Interviewer: We start with a 74-residue minibinder against a DUF2293 domain-containing protein from Pseudovibrio, possibly just one domain of it.

The target sequence is: MATKRQRDMATALATLLPHVPYADAQDIKEMANAHHLRHLPPAISLKLCALTHVRHNYTDYDTLMDEGMDRDAARYCVLPEMLDVLDQWGMLITEDELMTDKGQEPLAPNKSC

The starting binder is: MSSSPSAEEEIRRLRRRLRRLAEQMAALAIIMRKKKSRGESEGSLDRLRRIYESRMQRYYELAKELMEVMEEEQ

How does it sit?

Designer: Both the structures and the binding changes here come from computation, not experiment. The binder's first helix lays Glu23, Ala27, Leu28 and Ile31 over the target's Pro80, Tyr76, Cys77, Met69 and Ala73. Along that helix, Gln24 hydrogen-bonds to the target's Asp60, while Arg20 and Lys35 form salt bridges with its Glu81 and Asp70. From the second helix, Arg47, Leu48, Ile51 and Arg55 meet the target's Glu67 to Met69. Every residue we discuss below position 60 is the binder's; the rest are the target's.

Interviewer: True or false: p.Arg47Ser would boost predicted affinity.

Designer: False; predicted affinity goes down. Arg47 rests against the target's Gly68, and with serine the binder has no reliable placement. Serine may be too short, and it gives up a positive charge near an acidic surface.

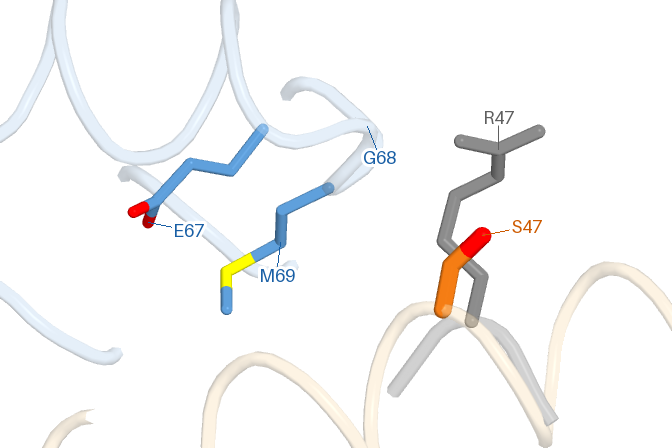
The p.Arg47Ser site by target Glu67, Gly68 and Met69, with the old side chain gray, the new one orange and target residues blue. In every panel, a dashed line is a polar contact in that particular model; the discussion ignores those that don't recur across predictions.

Interviewer: Assume p.Gln24Asn is introduced. Is binding predicted to drop?

Designer: Yes, sharply, and the binding mode becomes uncertain. Asparagine keeps the amide but is one carbon shorter, so it may not reach the target's Asp60 as glutamine does.

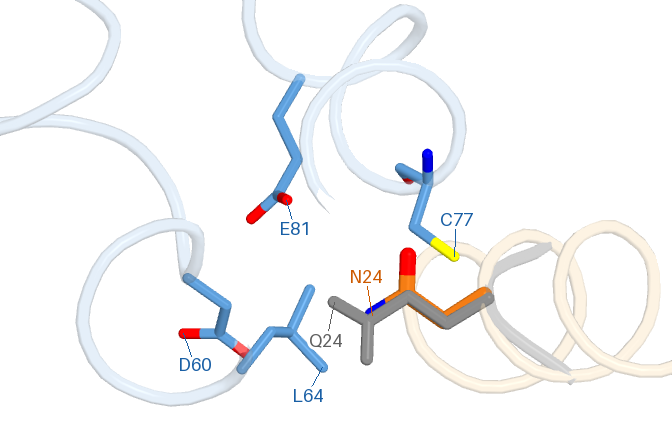
The p.Gln24Asn variant laid onto the earlier pose, with target Asp60, Leu64, Cys77 and Glu81.

Interviewer: Does p.Ile51Ala strengthen modelled binding?

Designer: No, modelled binding gets much weaker, with no trustworthy arrangement. Ile51 sits against the target's Glu67 and Met69, and a lone methyl probably leaves that space unfilled.

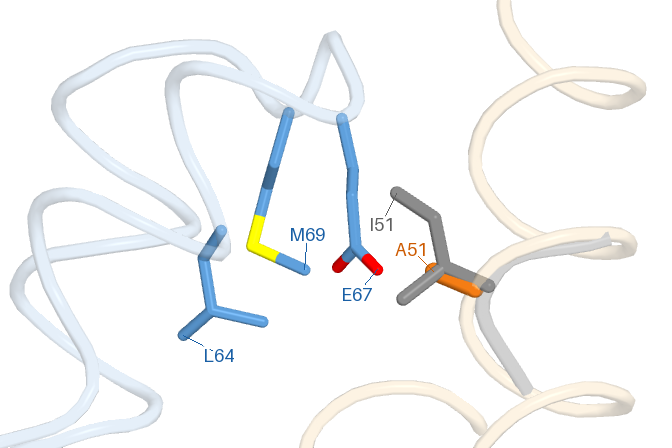
The p.Ile51Ala variant laid onto the earlier pose, near target Leu64, Glu67 and Met69.

Interviewer: Can I order p.Ser54Thr without worrying about losing binding?

Designer: Going by the prediction, yes, binding should hold steady. Ser54, on the second helix, only grazes the target's Glu67, and threonine makes no lasting contact. Little seems at stake, and we keep the starting design.

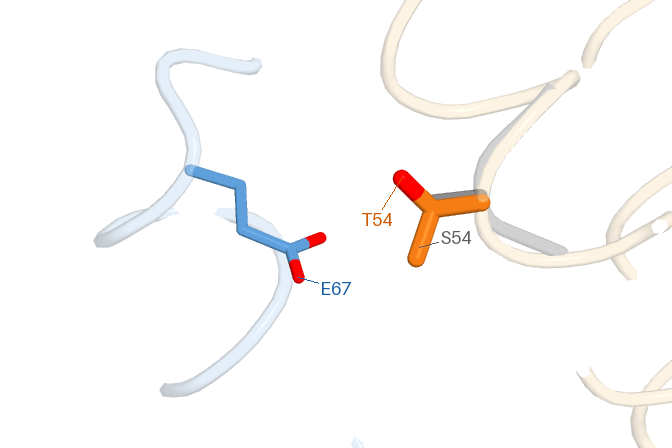
The p.Ser54Thr site beside target Glu67.

Interviewer: True or false: p.Ile51Leu is expected to outperform the current lead.

Designer: False, it is expected to underperform badly, and its docking is uncertain. Leucine matches isoleucine in size and hydrophobicity but branches farther from the backbone. With alanine also faring poorly, I infer that the fit against Glu67 and Met69 depends on shape.

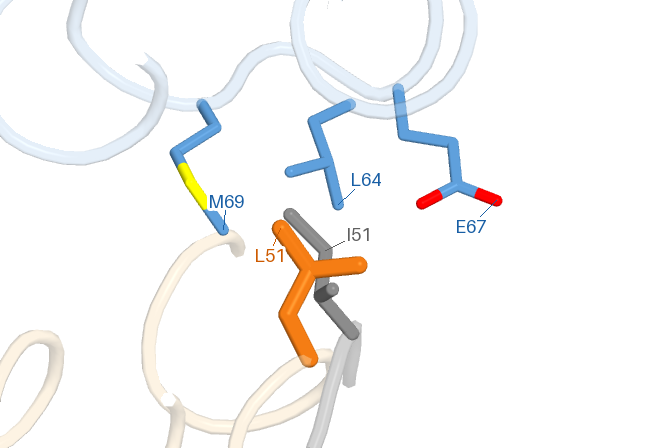
The p.Ile51Leu site near target Leu64, Glu67 and Met69.

Interviewer: True or false: p.Arg16Glu would raise computed affinity.

Designer: False; computed affinity falls, and the placement becomes unreliable. Arg16, on the first helix, has no stable partner here, so no lost contact explains it. Glutamate may be repelled by nearby target acids such as Asp84.

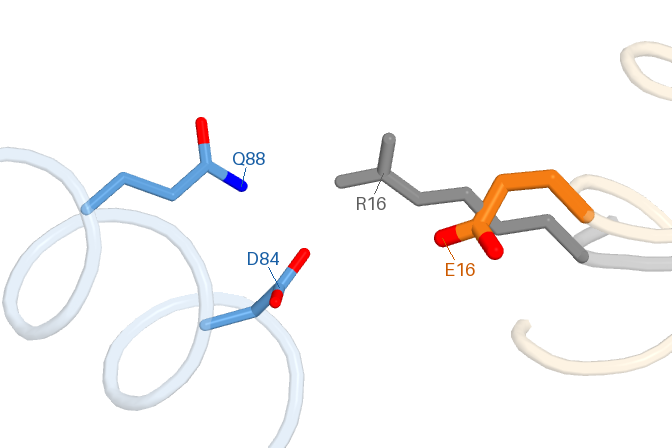
The p.Arg16Glu site with target Asp84 and Gln88.

Interviewer: Suppose we introduce p.Ala27Arg. Is binding predicted to drop?

Designer: No, it's predicted to rise. Alanine touches the target's Tyr76 and Cys77. Arginine keeps those contacts, extends to Pro80, hydrogen-bonds to the Tyr76 backbone and forms a salt bridge with Glu95. Elsewhere, Gln24 gains contact with Leu64 and Arg20 loses its bridge to Glu81. Arginine's long stem and charged tip seem to suit a hydrophobic patch with an acid beyond it. This becomes the current lead.

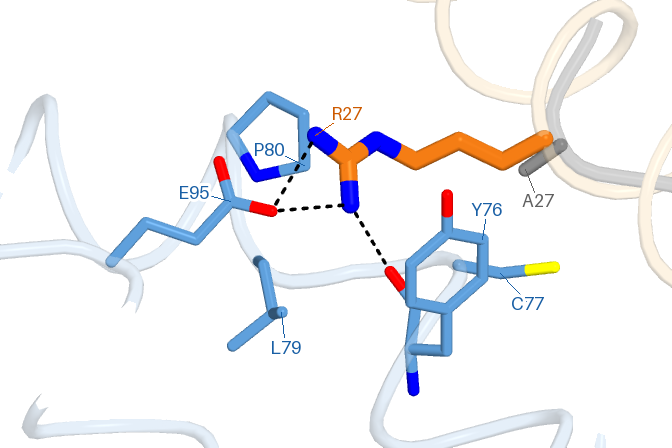
The p.Ala27Arg site with target Tyr76, Cys77, Pro80 and Glu95.

Interviewer: Does p.Gln24Met strengthen predicted binding?

Designer: No, it's predicted to get far weaker. Methionine cannot replace the hydrogen bond to Asp60, and it leaves Leu64 for Pro80 and Glu81. The binder shifts: Arg16 and Arg17 pair with the target's Asp87 and Asp84, and Arg20 meets Pro80, but Leu28 leaves Met69 and Ile31 leaves Ala73 and Tyr76. The new salt bridges apparently don't compensate.

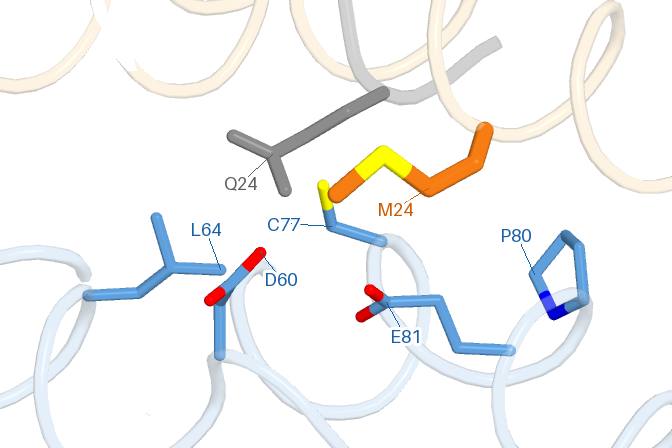
The p.Gln24Met site among target Asp60, Leu64, Cys77, Pro80 and Glu81.

Interviewer: Could I order p.Met32Ala without risking binding?

Designer: No, binding is predicted to drop. Neither side chain at this first-helix position holds onto the target. Leu28 gains contact with Cys77 while Leu48 loses Met69, so the effect may be indirect, through the binder's own packing.

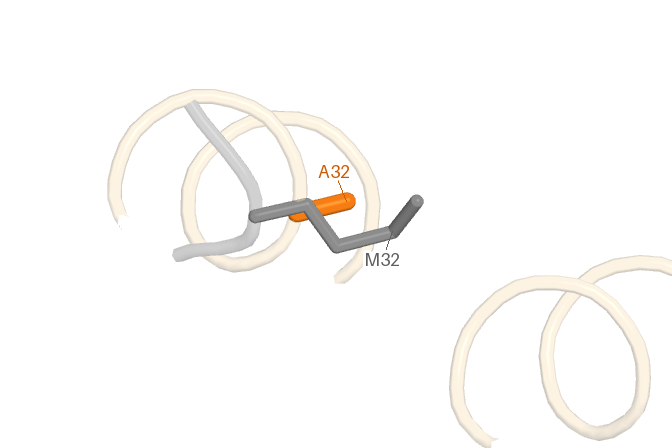
The p.Met32Ala site, with no target residue close enough to draw.

Interviewer: True or false: p.Arg27Gly+p.Lys35Ile+p.Arg55His would beat the current lead in the predictions.

Designer: False, it is predicted to trail far behind, without a credible placement. The residues removed bridge to target acids: Arg27 to Glu95, Lys35 to Asp70, and Arg55 to Asp60 and Glu67. Glycine also gives up the Tyr76 patch and tends to destabilize helices. I can't apportion the loss among them.

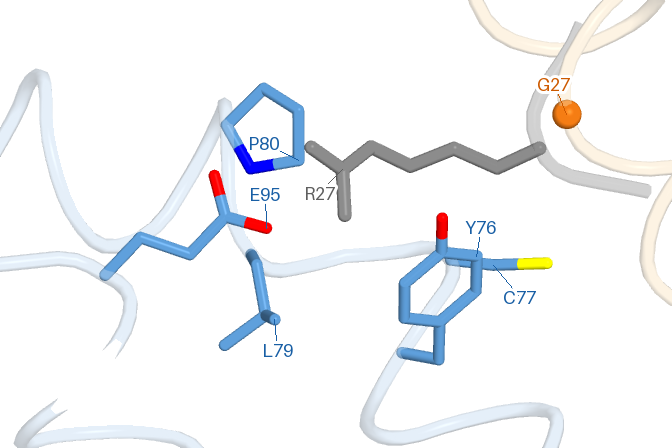
The p.Arg27Gly site of this variant laid onto the earlier pose, with target Tyr76, Cys77, Pro80 and Glu95.

Interviewer: True or false: p.Arg20Gln+p.Gln24Met+p.Arg55Ala would boost expected affinity.

Designer: False; expected affinity plunges, and the binding mode is unresolved. In the current lead, Arg20 pairs with Asp84, Gln24 bonds to Asp60, and Arg55 bridges to Asp60 and Glu67. Methionine alone is already costly on this lead, so the other substitutions can't be judged separately.

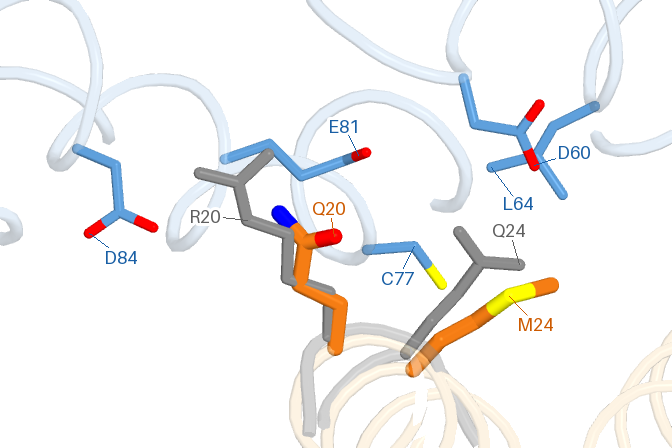
The p.Gln24Met and p.Arg20Gln sites laid onto the earlier pose, near target Asp60, Glu81 and Asp84.

Interviewer: Assume p.Tyr52Arg is introduced. Is a drop in binding predicted?

Designer: No, it's predicted to stay level. Neither residue at this second-helix position engages the target consistently, though Leu28 picks up Cys77. Extra positive charge apparently isn't enough by itself. The current lead stays.

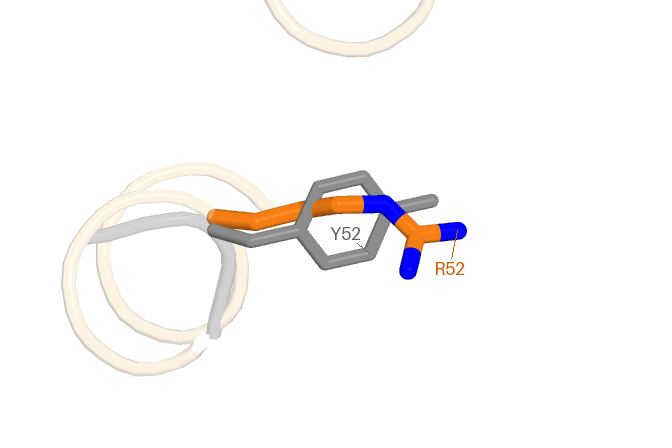
The p.Tyr52Arg site, with no target residue within drawing range.

Interviewer: Does p.Leu21Lys+p.Gln24Met+p.Ile31Leu strengthen computed binding?

Designer: No, computed binding stays about the same. Position 21, on the first helix, finds no regular partner before or after. Met24 leans on Asp60 and Cys77 without the hydrogen bond, and Leu31 keeps Ala73 and Tyr76. Arg16 gains a bridge to Asp84 and Leu28 reaches Cys77, while Leu28 and Leu48 lose Met69 and Lys35 loses Asp70. Methionine's cost evidently depends on its neighbours, though the contacts don't show what offsets it. We don't carry these forward.

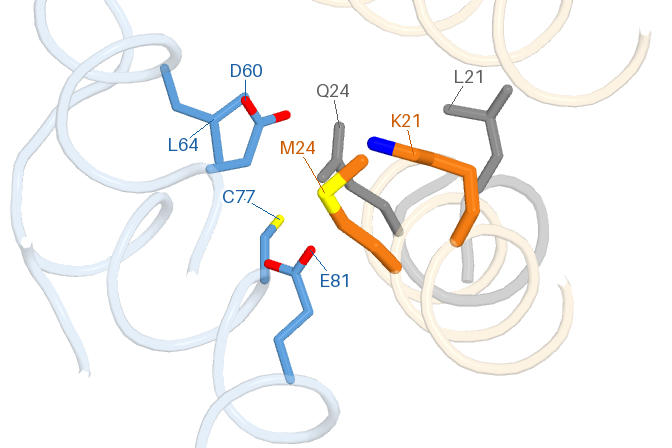
The p.Gln24Met and p.Leu21Lys sites with target Asp60, Leu64, Cys77 and Glu81.

Interviewer: Can I order p.Glu23Lys and expect to keep binding?

Designer: No, the prediction is that binding drops. Both side chains lie against the target's Pro80, and Leu28 gains Cys77, so the contacts don't explain it. One possibility is that Glu23 stabilizes the binder's own arginine-rich helix.

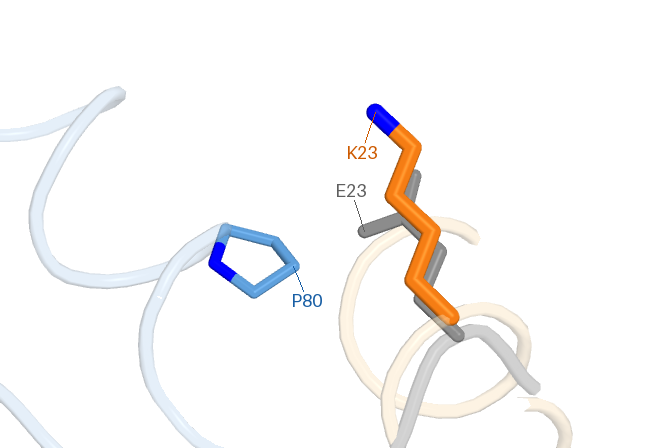
The p.Glu23Lys site beside target Pro80.

Interviewer: True or false: p.Arg20Ala+p.Leu21Lys+p.Arg47Lys would outperform the current lead in modelled binding.

Designer: True, it is modelled to outperform it. Ala20 gives up the Asp84 salt bridge and nestles against Pro80 and Glu81, while Arg16 takes over Asp84. Lys21 bridges to Asp60 and Glu81, where leucine had no partner. Lys47 only brushes Glu67, in place of arginine's contact with Gly68. Gln24 trades Leu64 for Cys77, bonding to its backbone, and Leu48 loses Met69.

Perhaps the small alanine lets lysine reach those acids, since Lys21 finds no partner in the earlier candidate that retains Arg20. No substitution is isolated, though, and all three enter the new current lead.

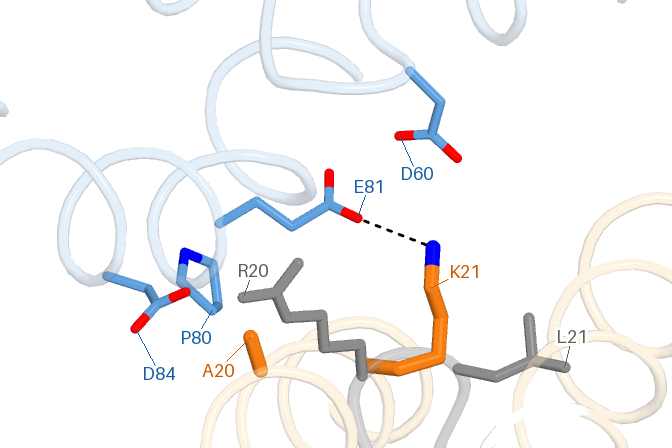
The p.Arg20Ala and p.Leu21Lys sites with target Asp60, Pro80, Glu81 and Asp84.

Interviewer: True or false: on this lead, p.Gln24Met would boost predicted affinity.

Designer: False; predicted affinity falls steeply. Methionine touches Cys77 and Pro80 but loses the hydrogen bonds to Asp60 and the Cys77 backbone. The binder moves, Arg17 replaces Arg16 at Asp84, Ala20 loses Glu81, and Lys21 loses Asp60. Glutamine seems to help hold the helix in register, and Lys21 isn't enough to rescue methionine here.

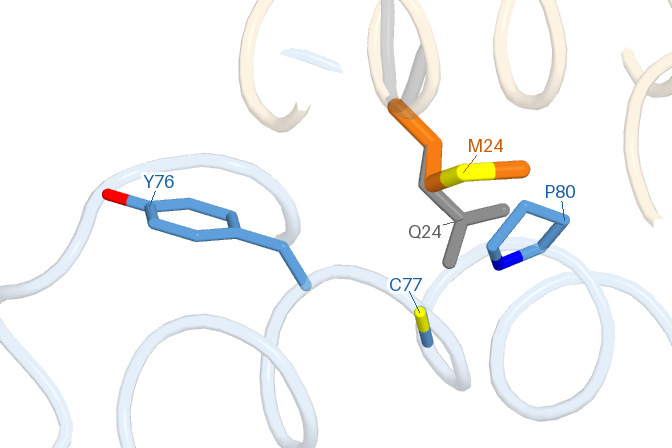
The p.Gln24Met site with the old binder laid onto the new pose, near target Tyr76, Cys77 and Pro80.

Interviewer: Assume p.Arg16Tyr+p.Ala20Ile+p.Gln24Lys is introduced. Is binding predicted to drop?

Designer: Yes, it's predicted to drop. Tyr16 swaps the Asp84 salt bridge for a hydrogen bond, and Ile20 keeps Pro80 and Glu81. Lys24 bridges to Asp60 and Glu81 but lacks the Cys77 backbone bond, while Lys21 loses both those acids. Met69 gains Leu48 and loses Leu28. The lysines may be competing for the same partners, though any of the substitutions could contribute.

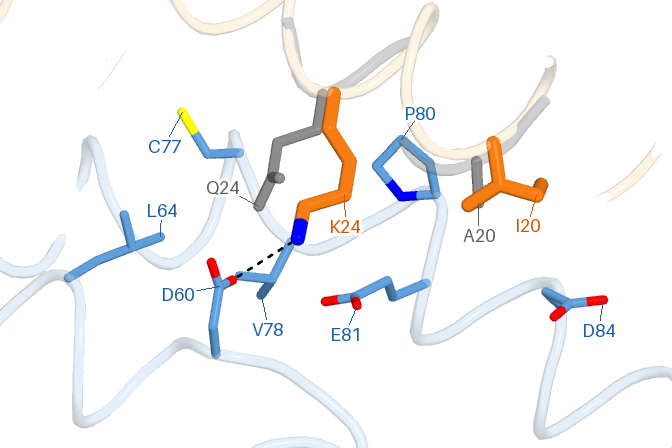
The p.Gln24Lys and p.Ala20Ile sites among target Asp60, Cys77, Pro80, Glu81 and Asp84.

Interviewer: Does p.Leu28Ile strengthen modelled binding?

Designer: Yes, modelled binding strengthens, and this becomes the current lead. Leucine presses against the target's Met69 and Cys77, whereas isoleucine only skims them, so added contact isn't the explanation. Its shape might let neighbouring residues settle better.

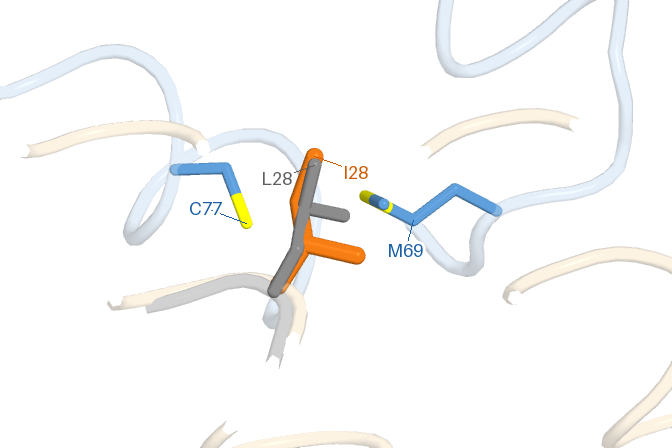
The p.Leu28Ile site with target Met69 and Cys77.

Interviewer: Which design comes out best overall?

Designer: That one, carrying p.Arg20Ala+p.Leu21Lys+p.Ala27Arg+p.Leu28Ile+p.Arg47Lys. It is predicted to bind far better than the start, with a confidently modelled interface.

Its sequence is: MSSSPSAEEEIRRLRRRLRAKAEQMARIAIIMRKKKSRGESEGSLDKLRRIYESRMQRYYELAKELMEVMEEEQ

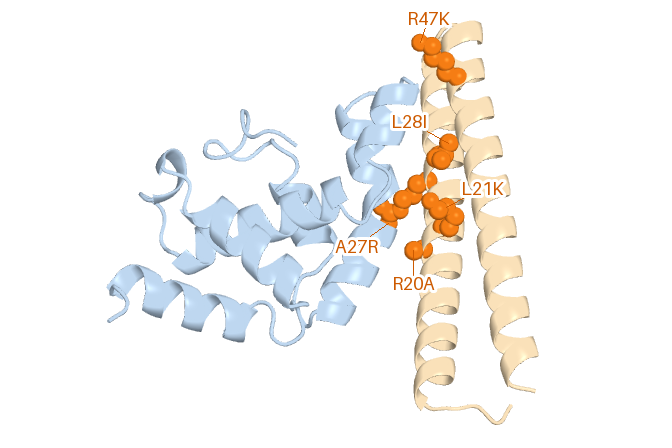
The whole final complex, with the target pale blue, the binder pale orange and side chains that differ from the start as orange spheres.

Interviewer: So what does this target want from a binder?

Designer: The predictions favor positive side chains that reach particular target acids: Arg16 to Asp84 and Asp87, Lys21 to Asp60 and Glu81, Arg27 to Glu95, Lys35 to Asp70, and Arg55 to Asp60 and Glu67. Of these, Arg27 has the clearest support as an individual gain, and it also covers Tyr76, Cys77 and Pro80.

Between those charges, they favor glutamine at 24, bonding to Asp60 and the Cys77 backbone, and isoleucine at 28 and 51, near Met69. Position 31 meets Ala73 and Tyr76 with a branched hydrophobic side chain, and a small residue at 20 works in combination with Lys21.

They argue against shortening Gln24 or, in most settings, making it methionine, and against alanine or leucine at 51. They also disfavor reversing the charge at 16 or 23, serine at 47, and trimming Met32, even though it doesn't steadily touch the target.